The target is a bacterial reactive intermediate/imine deaminase.

Target sequence: MPEVKPRISNAGWLTSGQIAINPQTGKLEGKTAKEQTQRVLSNIKAILSEIGLTEKNIVKTTVYLTDLSNFREVNEVYGKFFKDHKPARETVEVSNLPLGALVEISAIAVIEDV

Starting nanobody, numbered sequentially along the chain: QVQLQESGGGLVQAGGSLRLSCAASGRTSGIVELGWFRQAPGTEREFVAAIVVKRDKTYYADSVKGRFTISIDKAKNTVYLQMNSLKPEDTAVYYCAALAIVGGGRAEEYWGQGTQVTVSS

All structures and binding outcomes here are predictions from modeled interfaces, not measurements.

Problem: Binder Val53, in CDR2, has no stable contact with the target. What does Val53Arg do?

Solution: Predicted binding is reduced, and the variant has no reliable pose. No lost contact explains this.

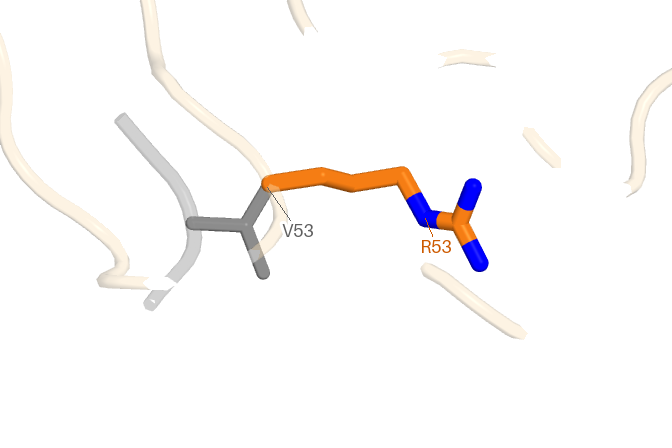
Val53Arg, with no target residue near enough to draw; close-ups show old side chains in gray, new ones in orange and target residues in blue. Here and below, any dashes link polar atoms that lie close in one sampled model; the discussion ignores those that don't recur across predictions.

Problem: Leu99, in CDR3, packs against target Leu68 and Phe71. How does Leu99Phe fare?

Solution: It ranks lower, with its placement uncertain. A ring suits hydrophobic neighbors in principle, but may not fit in this parent sequence.

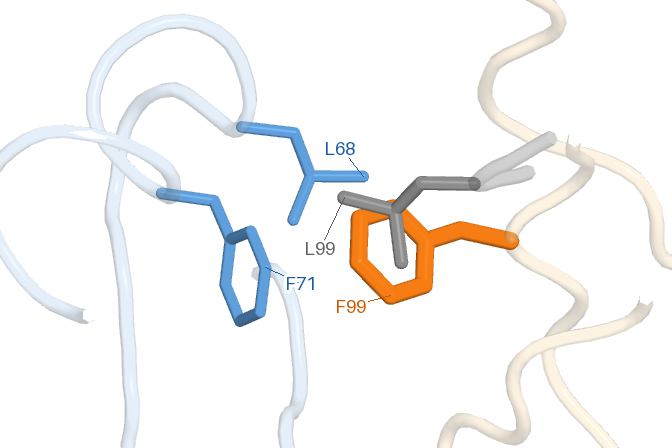
Leu99Phe with target Leu68 and Phe71.

Problem: Val52, in CDR2, rests against target Ser69. What follows from Val52Thr?

Solution: Predicted binding is reduced, and no dependable pose emerges. Threonine is similar in shape, so the cost may come from putting a hydroxyl where a methyl packed.

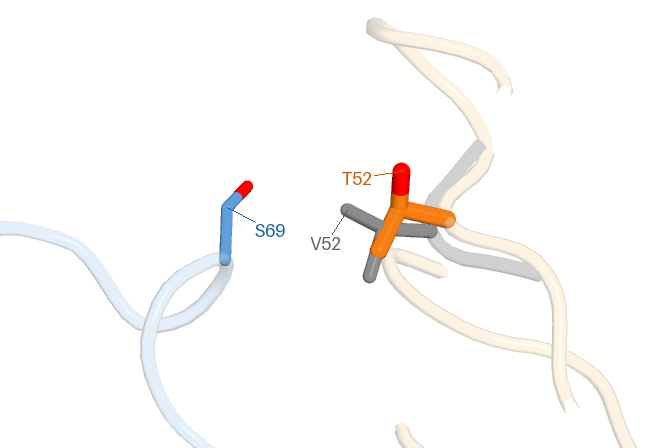
Val52Thr, overlaid on the parent pose, with target Ser69.

Problem: Gly105, in CDR3, forms a backbone hydrogen bond with the backbone of target Glu93. What is the effect of Gly105Tyr?

Solution: The variant ranks lower and cannot be placed with confidence. A large side chain may obstruct the close approach to the target strand.

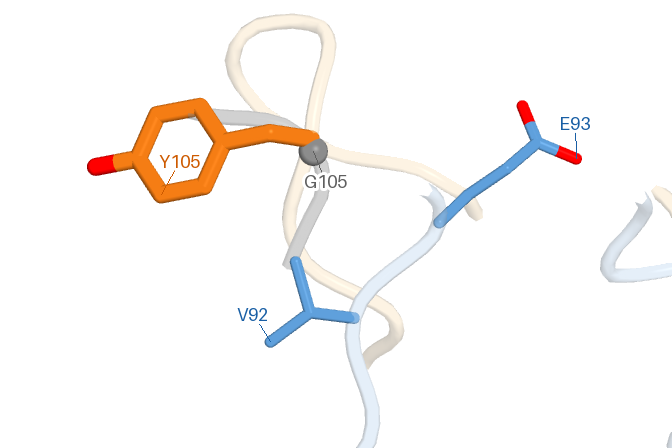
Gly105Tyr, overlaid on the parent pose, with target Val92 and Glu93.

Problem: How does Gly105Leu compare at the same backbone contact with target Glu93?

Solution: Predicted binding is again reduced, with no settled pose. Both results suggest a need for glycine's small size or backbone freedom.

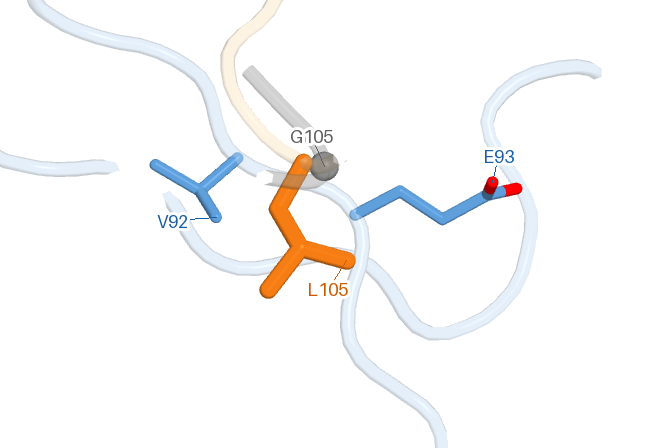
Gly105Leu with target Val92 and Glu93.

Problem: Tyr59, in CDR2, packs against target Arg72 and Glu73 and hydrogen-bonds to the latter, while Ala100, in CDR3, grazes target Leu68. What does Tyr59Asp + Ala100Ile do?

Solution: The pair ranks lower, and its binding mode is unclear. Aspartate removes the ring and could repel target Glu73, but the two effects cannot be separated.

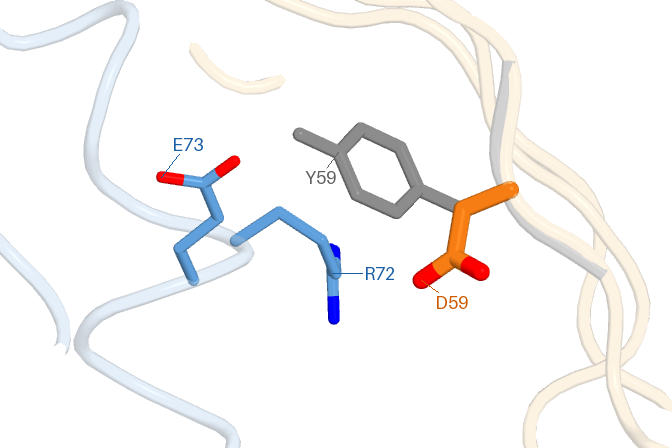
Tyr59Asp, overlaid on the parent pose, with target Arg72 and Glu73.

Problem: Arg55, in CDR2, forms a salt bridge with target Asp67, packs against Ser69 and hydrogen-bonds to Asn70. Leu99 meets target Leu68 and Phe71. What comes of Arg55Gln + Leu99Met?

Solution: Predicted binding is reduced, without a trustworthy pose. Glutamine gives up the charge and methionine is more flexible than leucine, but neither substitution can be singled out.

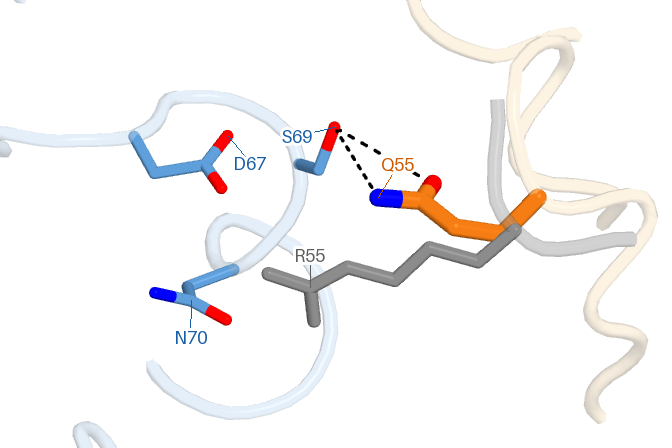
Arg55Gln with target Asp67, Ser69 and Asn70.

Problem: Tyr59 lies against target Arg72 and Glu73. How does Tyr59Arg rank?

Solution: It ranks lower, and its position is unresolved. Arginine could pair with target Glu73, but it may repel the adjacent Arg72 and lacks the ring's packing surface.

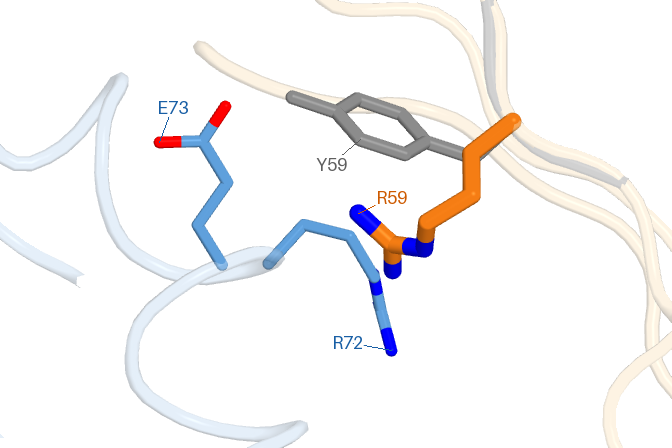
Tyr59Arg, overlaid on the parent pose, with target Arg72 and Glu73.

Problem: Ile101, in CDR3, packs against target Leu68 and Glu93. What happens with Ile101Phe?

Solution: Predicted binding is reduced, and the pose is uncertain. A rigid ring may fit poorly here, and it offers nothing to the target's carboxylate.

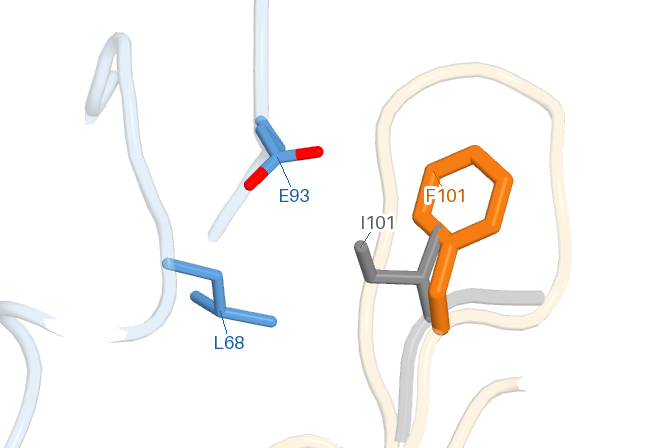
Ile101Phe, overlaid on the parent pose, with target Leu68 and Glu93.

Problem: Lys54, in CDR2, brushes target Asp67 and Ser69, and Tyr59 engages target Arg72 and Glu73. How does Lys54Trp + Tyr59Gln fare?

Solution: This variant ranks lower and finds no convincing placement. Losing either the positive charge near target Asp67 or the tyrosine ring could be responsible.

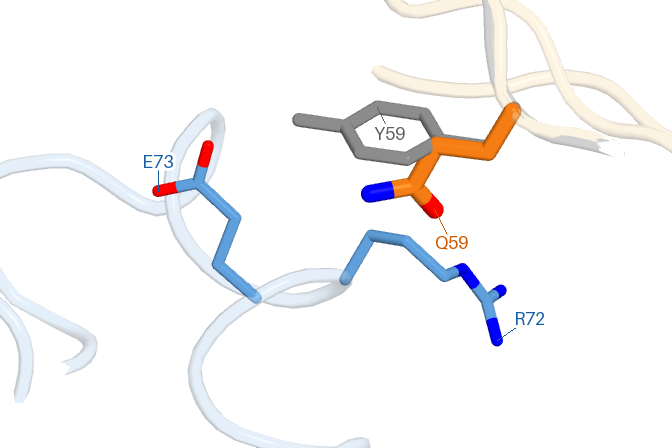
Tyr59Gln, overlaid on the parent pose, with target Arg72 and Glu73.

Problem: Gly104, in CDR3, only skims target Val92. What does Gly104Trp do?

Solution: Predicted binding is reduced, with no reliable model of the complex. Little contact is at stake, so tryptophan may crowd the loop or restrict its shape.

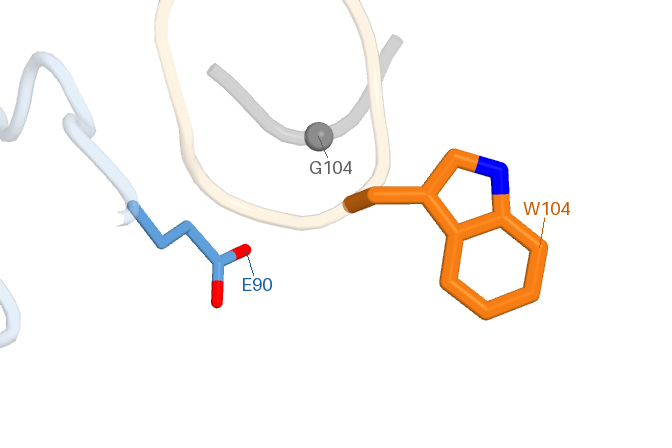
Gly104Trp with target Glu90.

Problem: Ile101 touches target Leu68 and Glu93. What is the effect of Ile101Arg?

Solution: Predicted binding is improved, and this variant becomes the parent sequence. Arg101 still packs against target Leu68 and adds a salt bridge with Glu93, so its hydrocarbon stem and charged tip probably each suit one neighbor.

Other contacts shift too. Binder Glu109 gains a salt bridge with target Arg89, while binder Glu44 loses its bridge to target Lys86 and approaches the like-charged Asp84. Binder Arg55 loses its hydrogen bond to target Asn70, and binder Leu99 no longer packs against target Leu68.

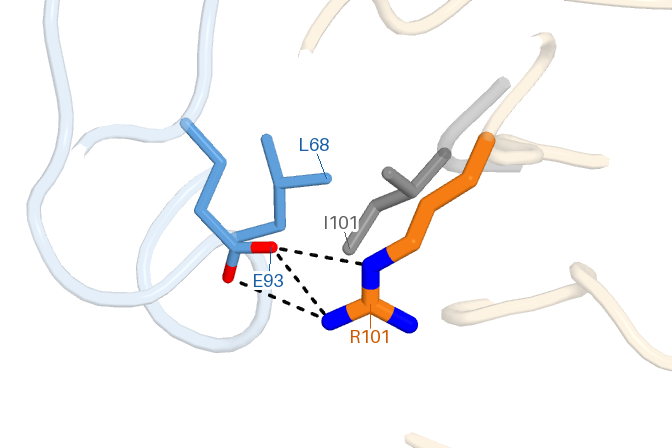
Ile101Arg with target Leu68 and Glu93.

Problem: Arg106, in CDR3, forms a salt bridge with target Glu90. What follows from Arg106Glu?

Solution: The variant ranks lower. Glu106 only grazes target Thr91 and Val92, and the likely cost is exchanging an ion pair for a like charge.

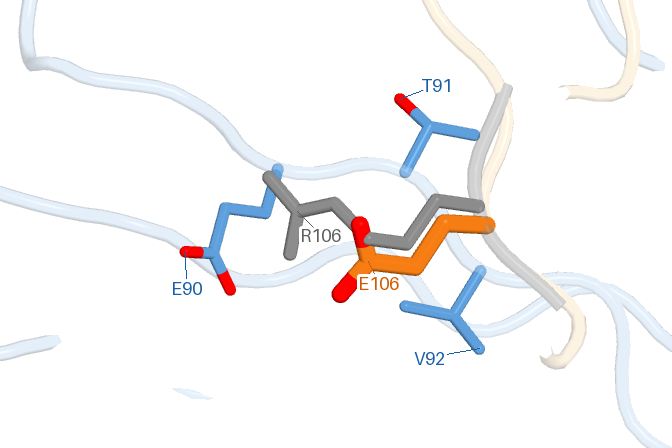
Arg106Glu with target Glu90, Thr91 and Val92.

Problem: Leu99 now packs only against target Phe71. How does Leu99Phe fare alongside Arg101?

Solution: Predicted binding is improved, and Phe99 joins the parent sequence. The ring reaches target Leu68, Phe71 and Thr91. The same substitution ranked lower alongside Ile101, so Arg101 may anchor or shift the loop enough for the ring to fit.

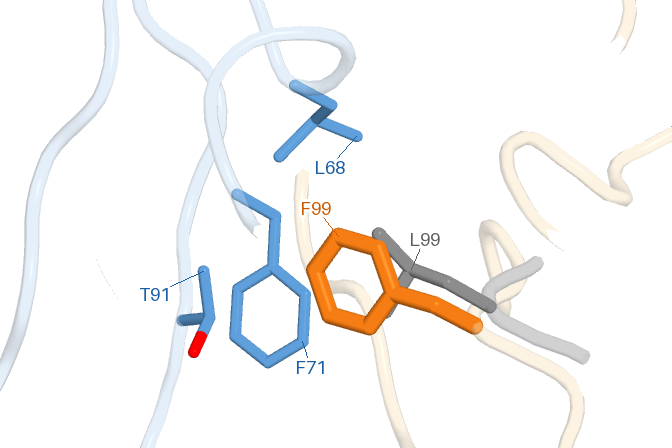
Leu99Phe with target Leu68, Phe71 and Thr91.

Problem: Arg106 packs and pairs with target Glu90. Glu109, also in CDR3, packs against target Phe71 and pairs with Arg89. What does Arg106Leu + Glu109Val do?

Solution: Predicted binding is reduced. Val109 keeps the packing with target Phe71, but Leu106 makes only glancing contact with the target strand. Losing both salt bridges is the likely cause, though their shares are unknown.

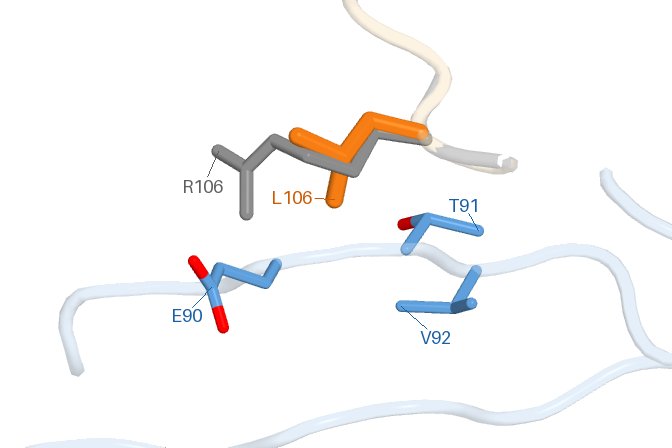
Arg106Leu with target Glu90, Thr91 and Val92.

Problem: Arg55 pairs with target Asp67 and packs against Ser69, while Phe99 contacts target Leu68, Phe71 and Thr91. How does Arg55Lys + Phe99Pro rank?

Solution: It ranks far lower, with no credible pose. Lysine keeps the charge, whereas proline removes the aromatic ring and constrains the backbone. Proline is the likelier cause, but is not tested alone.

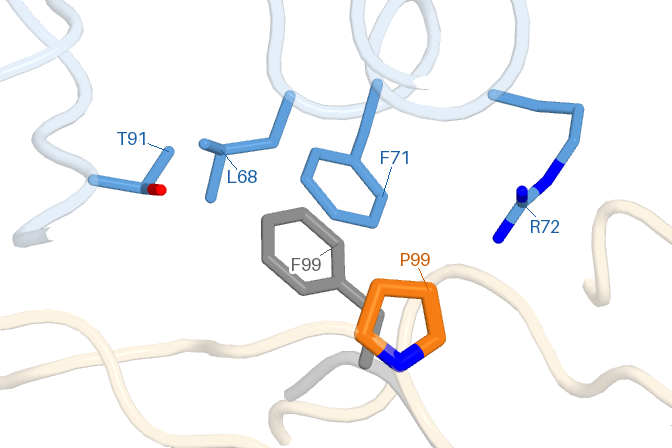
Phe99Pro, overlaid on the parent pose, with target Leu68, Phe71, Arg72 and Thr91.

Problem: Arg55 contacts target Asp67 and Ser69, while Glu108, in CDR3, has no lasting target contact. What comes of Arg55Asn + Glu108Arg?

Solution: Predicted binding is improved, and both substitutions enter the parent sequence. Neither new residue contacts the target consistently, so their contacts do not explain the gain, and neither can take the credit alone. In this design binder Lys54 pairs with target Asp67, which may make Arg55 dispensable.

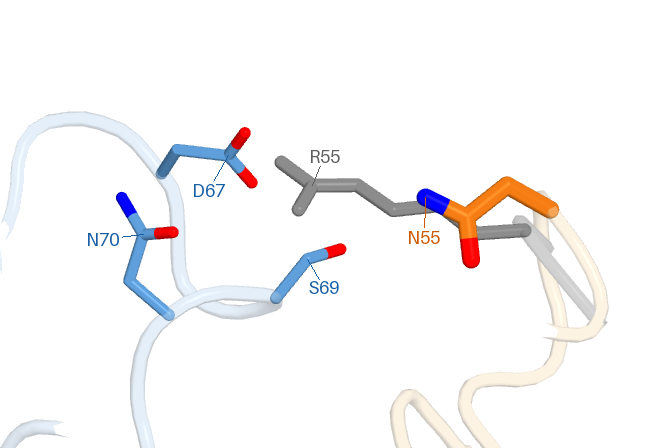
Arg55Asn with target Asp67, Ser69 and Asn70.

Problem: Val32, in CDR1, packs against target Leu68 and Ser69, and Tyr59 engages target Arg72 and Glu73. What happens with Val32Leu + Tyr59Gln?

Solution: Predicted binding is greatly reduced. Leu32 keeps only target Leu68, and Gln59 packs and hydrogen-bonds with target Arg72 but loses Glu73. Binder Val52 leaves target Ser69, and the salt bridges from binder Lys54 to target Asp67 and binder Lys57 to target Glu73 disappear. Binder Glu44 gains packing with target Lys83, but CDR2 appears to loosen from the target helix.

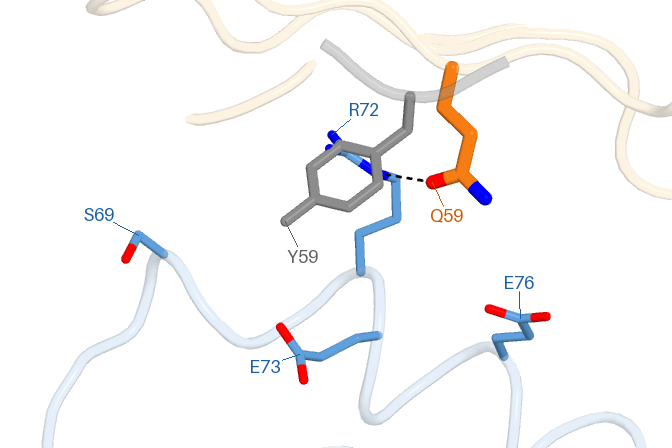
Tyr59Gln with target Ser69, Arg72, Glu73 and Glu76.

Problem: Tyr59 packs against target Arg72 and Glu73 and hydrogen-bonds to Glu73. What does Tyr59Gln do alone?

Solution: It ranks lower, though by less than the pair. Gln59 packs only against target Arg72, as framework Phe37 now also does, and binder Lys57 again loses its bridge to target Glu73. Tyrosine seems to support both contacts with that glutamate, and the comparison suggests that Val32Leu adds a further cost.

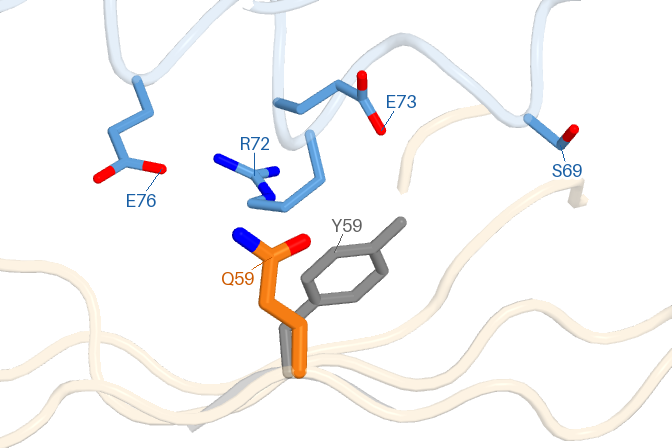
Tyr59Gln with target Ser69, Arg72, Glu73 and Glu76.

The best design carries Arg55Asn + Leu99Phe + Ile101Arg + Glu108Arg. It ranks far higher than the start, and its interface is predicted with confidence.

Final sequence: QVQLQESGGGLVQAGGSLRLSCAASGRTSGIVELGWFRQAPGTEREFVAAIVVKNDKTYYADSVKGRFTISIDKAKNTVYLQMNSLKPEDTAVYYCAAFARVGGGRAREYWGQGTQVTVSS

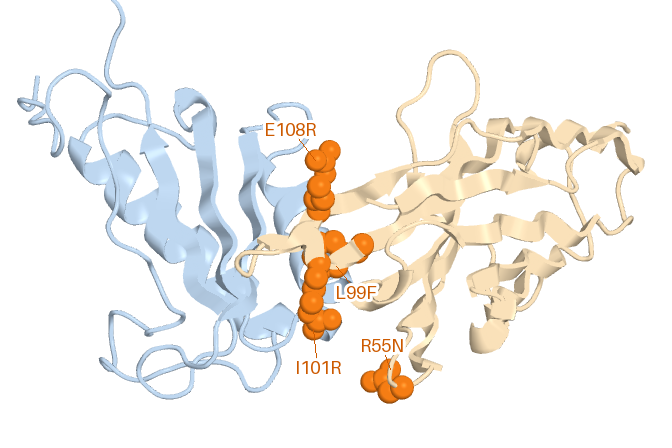
The final complex, with the target in pale blue, the binder in pale orange and side chains that differ from the start as orange spheres.

The predictions favor a binder that grips both the target helix around Leu68 to Glu73 and the strand from Arg89 to Glu93. Along the strand, they favor complementary charges: binder Arg101, Arg106 and Glu109 pair with target Glu93, Glu90 and Arg89, respectively. Binder Gly105 and Ala107 add backbone hydrogen bonds to target Glu93 and Thr91. Between strand and helix, phenylalanine at binder position 99 covers target Leu68, Phe71 and Thr91, but is favored only with Arg101 present.

On the helix, the models favor compact valines at binder positions 32 and 52 against target Ser69, and tyrosine at 59 across target Arg72 and Glu73. Binder Glu33 and Phe47 also engage target Arg72, though neither is varied, and binder Lys54 and Lys57 pair with target Asp67 and Glu73.

The predictions disfavor bulky residues at binder glycines 104 and 105, arginine at 53, threonine at 52, phenylalanine at 101, charge reversal at 106, and every replacement tried for Tyr59.